# Changing a nanobody against a bacterial acyl carrier protein

The target was the acyl carrier protein of Bombilactobacillus bombi, and the binder was a 124-residue nanobody. All structures and outcomes here come from computation, not from measured binding.

Target sequence: MTKDEIFEKVKTIIVQQTGISKEKIFLNSNIKNDLNVDSLDIFEVINELEDQFKIRIEDETGIETVGDLVNFVHHQLSIN

Starting nanobody: QVKLEESGGGSVQTGGSLRLTCAASGRTDSVRSYGWFRQAPGKEREFVSGIIASTGWTGYADSVKGRFTISRDNAKNTVDLQMNSLKPEDTAIYYCAAHLPGNRLRGQERFAYWGQGTQVTVSS

Modelled complex:
């Protein structure tokens, strides 16, 4: 998958879990601070990302923005 | 279906510790994640901690991070919540919950199966 395709899927997951408008989600959005998500939202987003991409996210090291998450998912898919 | 039974609740003083256990039975191999939630008098039920069954990834509410530890024992089909440095604000009914795939994802509504709850009371 391309990074653009991953970004669109990540946006859809975030909208589904949080109810945030899709138009407010950018690659530079800070997941905790800019998107006003709580800890349950984050847990559910992680759970859904693992399910939809068939990847493992064992910790959130270095993942602060949506772009960081997209890059992480892209990397996990490429080393498969 | 999944059946969940909590145990380990009780009364402790501020600074004390308790360990809650959630015993899971039934179709537990289908569980995607387990969560601990709590509901204090007059408040809405809130997320405390969760563990993803496939990876063991753990999440915590900010209010309990560093004090509570969630763990899972696959052989016993239990999910434990170790609660240290307890405060009066931790007083609540604590619920174990299980998320199974195949539903629309909506916060705590993703958790289709719930235990009956166990009371935790922290006195000052």
């Amino acid at each position: 998958m391309t990074k653009d395709e991953i970004f669109e899927k990540v946006k859809t997951i975030i909208v589904q879990q949080t109810g945030i408008s899709k138009e407010k989600i950018f690659l530079n959005s800070n997941i905790k601070n800019d998107l006003n998500v709580d800890s349950l939202d984050i847990f559910e987003v992680i759970n859904e990302l693992e399910d939809q991409f068939k990847i493992r996210i064992e910790d959130e090291t270095g993942i602060e923005t949506v772009g960081d998450l997209v890059n992480f998912v892209h990397h996990q898919l490429s080393i498969n | 279906q999944v059946k969940l039974e909590e145990s380990g609740g009780g009364s402790v003083q501020t600074g004390g510790s308790l360990r809650l256990t959630c015993a899971a039975s039934g179709r537990t191999d289908s569980v995607r994640s387990y969560g601990w939630f709590r509901q204090a008098p007059g408040k809405e039920r809130e997320f405390v901690s969760g563990i993803i069954a496939s990876t063991g990834w753990t999440g915590y509410a900010d209010s309990v991070k560093g004090r509570f530890t969630i763990s899972r024992d696959n052989a016993k089909n239990t999910v434990d919540l170790q609660m240290n440095s307890l405060k009066p604000e931790d007083t609540a009914i604590y619920y174990c919950a299980a998320h199974l795939p195949g539903n629309r994802l909506r916060g705590q509504e993703r958790f289709a199966y719930w235990g009956q709850g166990t009371q935790v009371t922290v006195s000052s």

Residues are numbered sequentially along each chain, not by an antibody numbering scheme.

The starting design sat against an acidic, largely helical face of the target with an exposed hydrophobic patch. In the binder's framework, Phe37 lay against target Leu40, Phe47 covered target Ser39, Leu40 and Phe43, and Tyr60 made a backbone hydrogen bond to target Ser39. In CDR1, Arg32 formed a salt bridge with target Asp51, while Ser33 touched target Phe43 and hydrogen-bonded to target Asn47.

In CDR2, Ile52 rested on target Phe43, Ile46, Asn47 and Glu50. Ser54 made a backbone hydrogen bond to target Arg56, Thr55 hydrogen-bonded to target Glu50, and Trp57 stretched from target Phe43 and Ile46 to the Glu58–Glu60 loop. In CDR3, His99 hydrogen-bonded to target Asn47, and Arg110 engaged target Gln17, Glu44 and Glu48.

Each mutant was made from the running best, initially this design, and compared with it. All changes were in the binder.

## p.Arg104Lys

Introduced into the running best, p.Arg104Lys produced no net change in predicted binding. Neither side chain at this CDR3 position kept steady contact with the target, and the swap preserved the positive charge. The change was not kept.

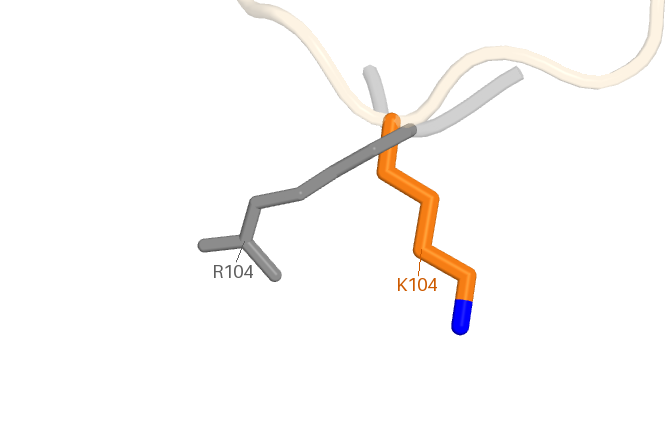
Close-up of p.Arg104Lys, with the old side chain in gray and the new in orange; target residues, blue in the close-ups, are too distant to appear here. In every panel, a dashed line is a polar contact in that particular model; the text counts only contacts that most of the models share.

## p.Ser33Asp/p.Ile52Leu/p.Leu105Val/p.Gly107Asn

This variant, set against the running best, was a weaker predicted binder and was dropped. It could not be placed reliably on the target, so its contacts were unknown. Binder Ser33 and Ile52 had both met target Phe43 and Asn47, whereas CDR3 residues Leu105 and Gly107 had only grazed the target. Asp33 may have been repelled by the acidic surface, but no single change could be blamed.

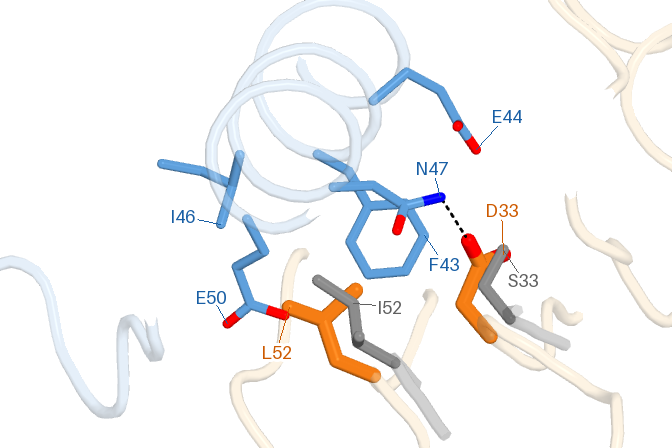
Close-up of p.Ile52Leu and p.Ser33Asp with target Phe43, Glu44, Ile46, Asn47 and Glu50.

## p.Arg32Leu/p.Gly50Asp/p.Leu105Met/p.Phe111Ile

Modelled with the target, this mutant was seemingly a weaker binder, and it was discarded. No dependable complex emerged. Leucine could not reproduce binder Arg32's salt bridge to target Asp51, and Asp50 put a charge where a CDR2 glycine had skimmed target Phe43. Either could have been costly, though the changes at the lightly engaged binder Leu105 and Phe111 could not be cleared.

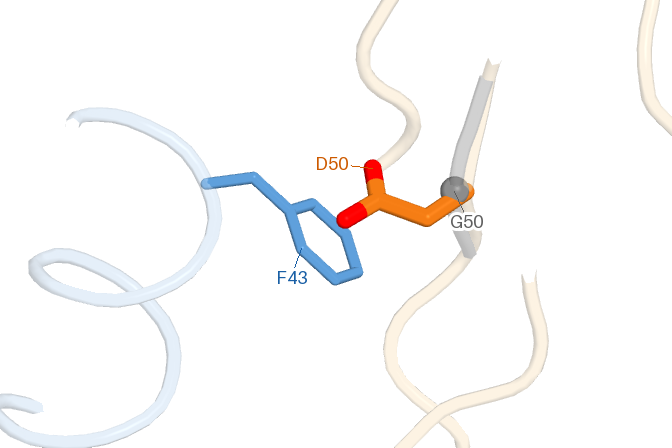
Close-up of p.Gly50Asp with target Phe43, the variant laid onto the earlier design's pose.

## p.Leu105Tyr

When p.Leu105Tyr was introduced, predicted binding held steady. Binder Leu105 had brushed target Gln17, and the larger tyrosine found no lasting partner. Elsewhere, the salt bridge to target Glu48 passed from binder Arg110 to Arg32, plausibly an even trade. Leu105 stayed.

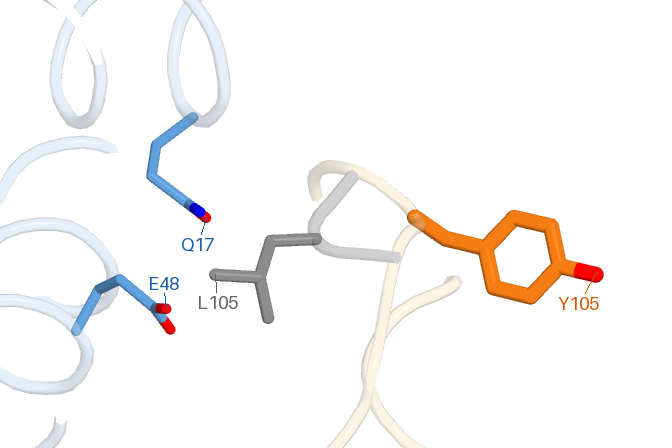
Close-up of p.Leu105Tyr with target Gln17 and Glu48.

## p.Ser33Arg/p.Ile52Leu/p.Thr55Ile/p.Arg110Asn

Introduced into the running best, these changes produced a predicted loss in binding and were rejected. The binding mode became uncertain. All four binder positions had been in contact, with Ser33 and Ile52 at target Phe43 and Asn47. Isoleucine lacked the hydroxyl that Thr55 had offered target Glu50, and neutral asparagine could not replace Arg110's salt bridges to target Glu44 and Glu48. Their separate effects remained unknown.

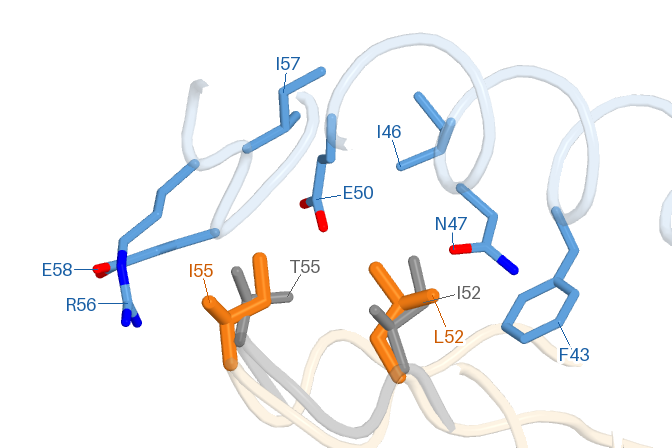
Close-up of p.Thr55Ile and p.Ile52Leu, laid onto the earlier design's pose, with target Phe43, Ile46, Asn47, Glu50 and Arg56 to Glu58.

## p.Thr55Ala

The p.Thr55Ala variant was predicted to be equivalent to the running best and was not adopted. Alanine gave up the hydrogen bond to target Glu50 but still touched target Arg56 and now met Glu58. Binder Ser54 took over the bond to target Glu50, while binder Phe37 lost contact with target Leu40. The neighbouring hydroxyl apparently made that of Thr55 dispensable.

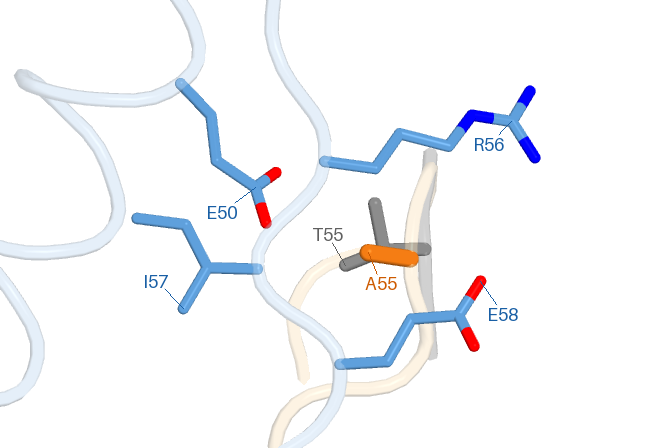
Close-up of p.Thr55Ala with target Glu50, Arg56, Ile57 and Glu58.

## p.Gly50Tyr

In the model, the p.Gly50Tyr mutant appeared to bind more weakly, so Gly50 was retained. The glycine had made only glancing contact with target Phe43, yet tyrosine left the nanobody without a well-defined position on the target. A glycine with little contact can mark a tight space, and the ring probably crowded this one.

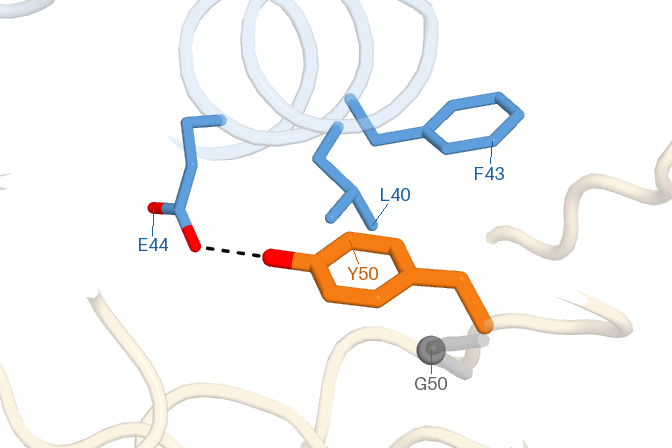
Close-up of p.Gly50Tyr with target Leu40, Phe43 and Glu44.

## p.Asn103Ser

With p.Asn103Ser, the prediction was for steady binding. One small polar CDR3 residue replaced another, and neither engaged the target consistently. The running best was unchanged.

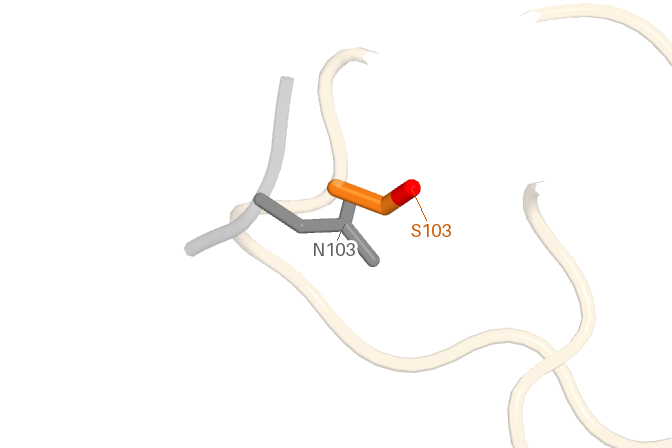
Close-up of p.Asn103Ser, with no target residue near enough to draw.

## p.Arg32Met/p.Ile52Asn/p.Thr55Leu/p.Phe111Leu

Together, these changes produced a loss in computed binding and were set aside. No trustworthy arrangement of the two proteins was found. Methionine removed the charge that binder Arg32 had paired with target Asp51, and leucine removed binder Thr55's hydroxyl beside target Glu50. Binder position 52, over target Phe43 and Asn47, turned polar, and the marginally engaged binder Phe111 lost its ring. The result judged only the combination.

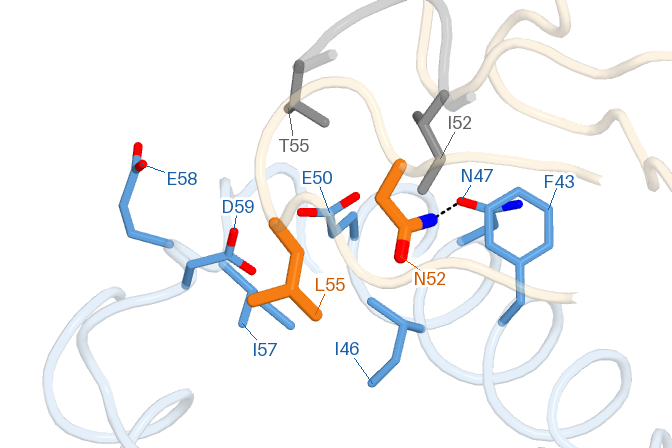
Close-up of p.Ile52Asn and p.Thr55Leu with target Phe43, Ile46, Asn47, Glu50 and Ile57 to Asp59.

## p.Leu105Asp

Set against the running best, the p.Leu105Asp variant was an equivalent binder by prediction and was not kept. The faint contact with target Gln17 disappeared, as did binder His99's hydrogen bond to target Asn47. Having tolerated both an aromatic and an acid, binder position 105 seemed to contribute little.

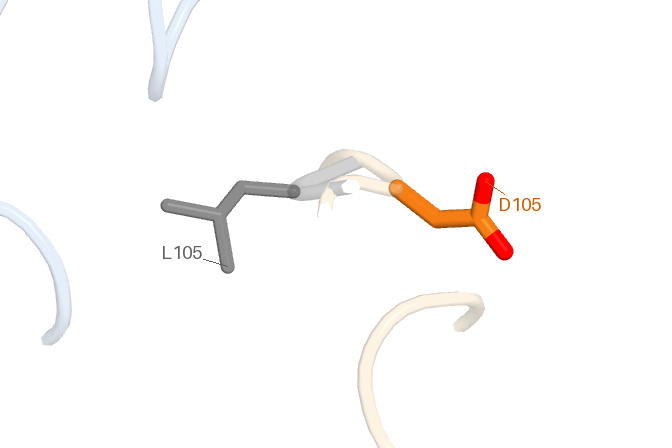
Close-up of p.Leu105Asp, the old binder laid onto the new pose, with no target residue within drawing range.

## p.Ile52Asn

Modelled in complex, the p.Ile52Asn mutant was seemingly a stronger binder, and it became the running best. Isoleucine had leaned on target Phe43, Ile46, Asn47 and Glu50. Asparagine touched only target Asn47 but hydrogen-bonded to it, suggesting that an amide suited this polar neighbour better than a hydrocarbon did.

The surrounding network also shifted. Binder His99 switched from target Asn47 to Glu44, binder Arg32 gained a salt bridge to target Glu48, and binder Arg106 bonded to the backbone of target Val15. Binder Arg110 lost its bridges to target Glu44 and Glu48. The same change had appeared in a losing four-change mutant, where its companions had evidently masked or undone the benefit.

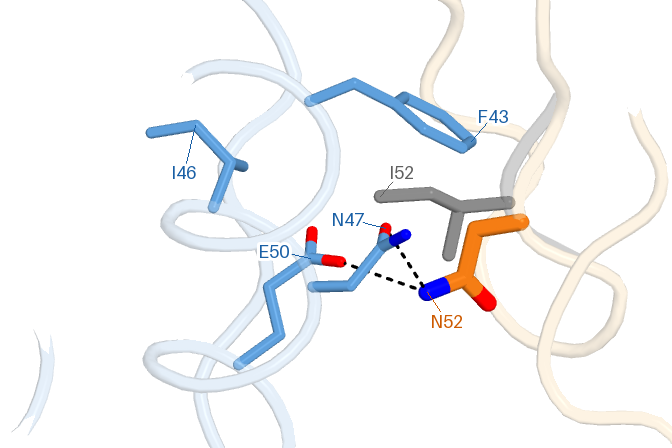
Close-up of p.Ile52Asn with target Phe43, Ile46, Asn47 and Glu50.

## p.Gly50Leu

When p.Gly50Leu was introduced, predicted binding became far looser, and the mutant was discarded. As with tyrosine, replacing the glycine beside target Phe43 left no credible docking. The two results suggested that this spot lacked room for a large side chain, even a hydrophobic one.

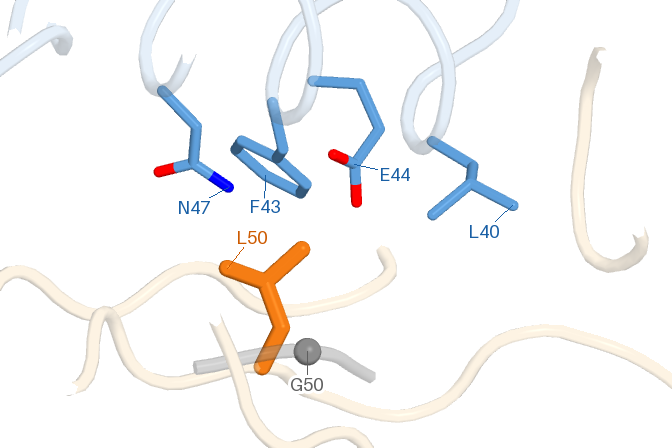
Close-up of p.Gly50Leu with target Leu40, Phe43, Glu44 and Asn47.

## p.Trp57Phe

Introduced into the running best, p.Trp57Phe produced a predicted gain in binding and was carried forward. Binder Trp57 had by now lain against target Phe43, Ile46, Ile57 and Glu58, with a hydrogen bond to the backbone of target Ile57. Phenylalanine lost that bond and traded target Glu58 for Glu50, but kept all three hydrophobic partners. The smaller ring may have fitted between helix and loop more comfortably.

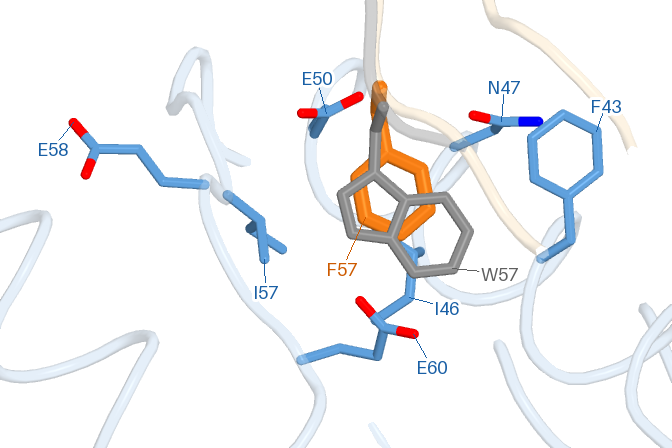
Close-up of p.Trp57Phe with target Phe43, Ile46, Asn47, Glu50, Ile57, Glu58 and Glu60.

## p.Phe57Tyr

The p.Phe57Tyr variant was computed to bind about as well as the running best, so Phe57 remained. The ring stayed on target Phe43 and Ile46 but exchanged target Glu50 and Ile57 for Glu58 and Glu60, hydrogen-bonding to the last. Binder Ser33 lost the hydrogen bond it had been making to target Glu44, which may have offset the new one.

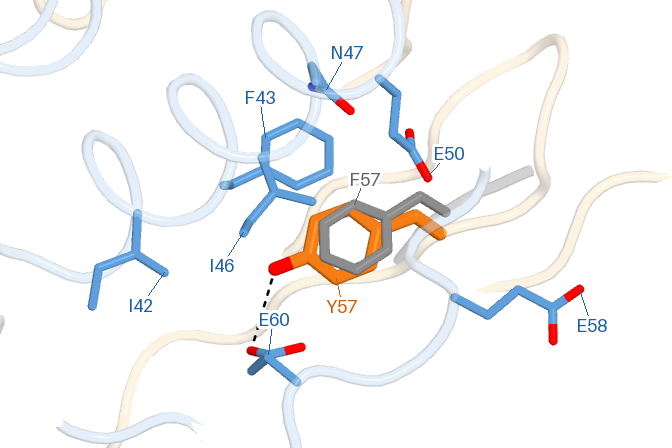
Close-up of p.Phe57Tyr with target Ile42, Phe43, Ile46, Asn47, Glu50, Glu58 and Glu60.

## p.Gly56Glu

Modelled with the target, the p.Gly56Glu mutant seemed no different as a binder and was not retained. Neither residue at this CDR2 position stayed in touch with the target, which probably explains why an added acid was tolerated. Binder Asn52 gained a hydrogen bond to target Glu50 without evident benefit.

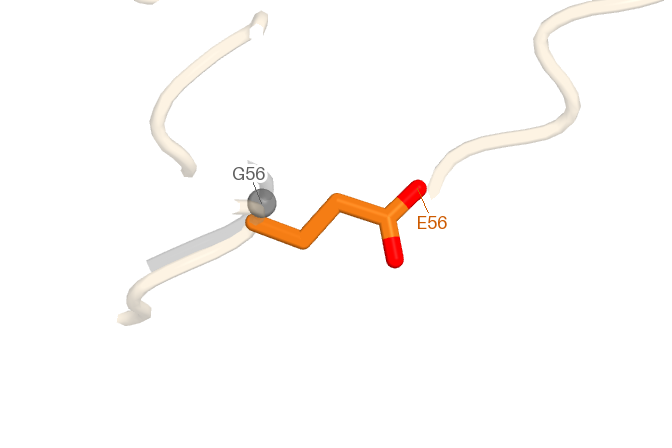
Close-up of p.Gly56Glu, with no target residue close enough to show.

## p.Ser30Thr/p.Ser33Thr/p.Phe57Arg/p.Pro101Glu

When these changes were introduced, predicted binding tightened, and the mutant became the running best. Binder positions 30 in CDR1 and 101 in CDR3 had no sustained target contact before or after. Binder Thr33, like the serine, touched target Phe43 and hydrogen-bonded to target Glu44.

Binder Arg57 still lay along target Phe43, Ile46 and Glu50, and added salt bridges to target Glu50 and Glu60 and a hydrogen bond to the backbone of target Ile57. Meanwhile, binder Thr55 let go of target Glu50, and binder Arg32 of target Asn47. Arginine's hydrocarbon stem and charged tip plausibly suited a hydrophobic patch edged with acids, but that change was never tested alone.

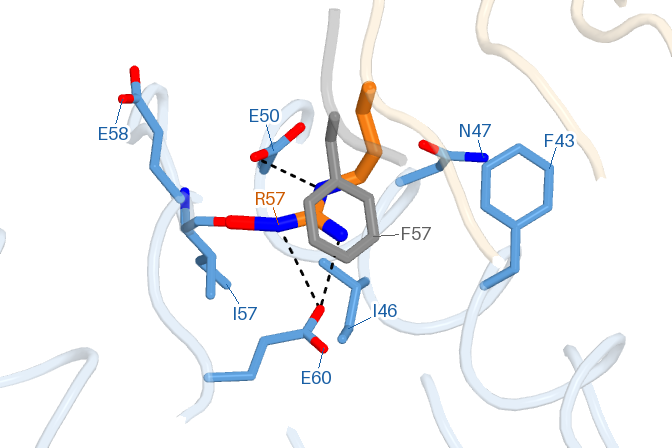
Close-up of p.Phe57Arg with target Phe43, Ile46, Asn47, Glu50, Ile57, Glu58 and Glu60.

## The resulting design

The best design overall was p.Ser30Thr/p.Ser33Thr/p.Ile52Asn/p.Trp57Arg/p.Pro101Glu. Its interface was modelled with confidence, and it was predicted to bind far better than the start.

Final nanobody: QVKLEESGGGSVQTGGSLRLTCAASGRTDTVRTYGWFRQAPGKEREFVSGINASTGRTGYADSVKGRFTISRDNAKNTVDLQMNSLKPEDTAIYYCAAHLEGNRLRGQERFAYWGQGTQVTVSS

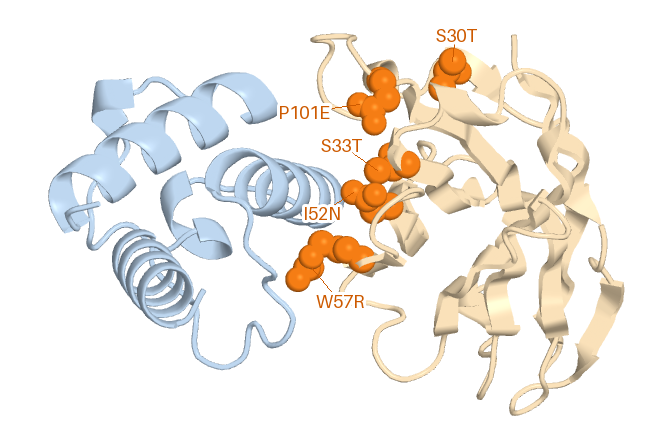
The whole final complex, with the target in pale blue, the binder in pale orange and side chains that differ from the start as orange spheres.

## What this target wants from a binder

The predictions favored covering the hydrophobic patch while pairing with the polar residues around it. In the final model, binder Phe37, Phe47 and Phe111 met target Leu40, and binder Thr33, Phe47 and Arg57 met target Phe43. At the rim, binder Arg32 paired with target Glu48 and Asp51, binder Arg110 with target Asp41, and binder Asp62 with target Lys32, although binder Lys65 brought a like charge near that lysine. Binder Thr33 and His99 hydrogen-bonded to target Glu44, and binder Arg106 held the target backbone at Val15 and Gln16. Most of these roles were read from the model and not tested singly.

The clearest predicted preferences were in CDR2: glycine at binder position 50, asparagine at 52 to bond with target Asn47, and something slimmer than tryptophan at 57 that still covered target Phe43 and Ile46. Phenylalanine and tyrosine served equally there, and arginine belonged to the best combination. Single changes at binder positions 55, 56 and 103 to 105 made little difference.

Above all, the predictions argued against bulk at binder position 50. They also suggested caution about removing binder Arg32 or Arg110, or placing an acid at binder position 33, though that evidence came only from mutants with several changes.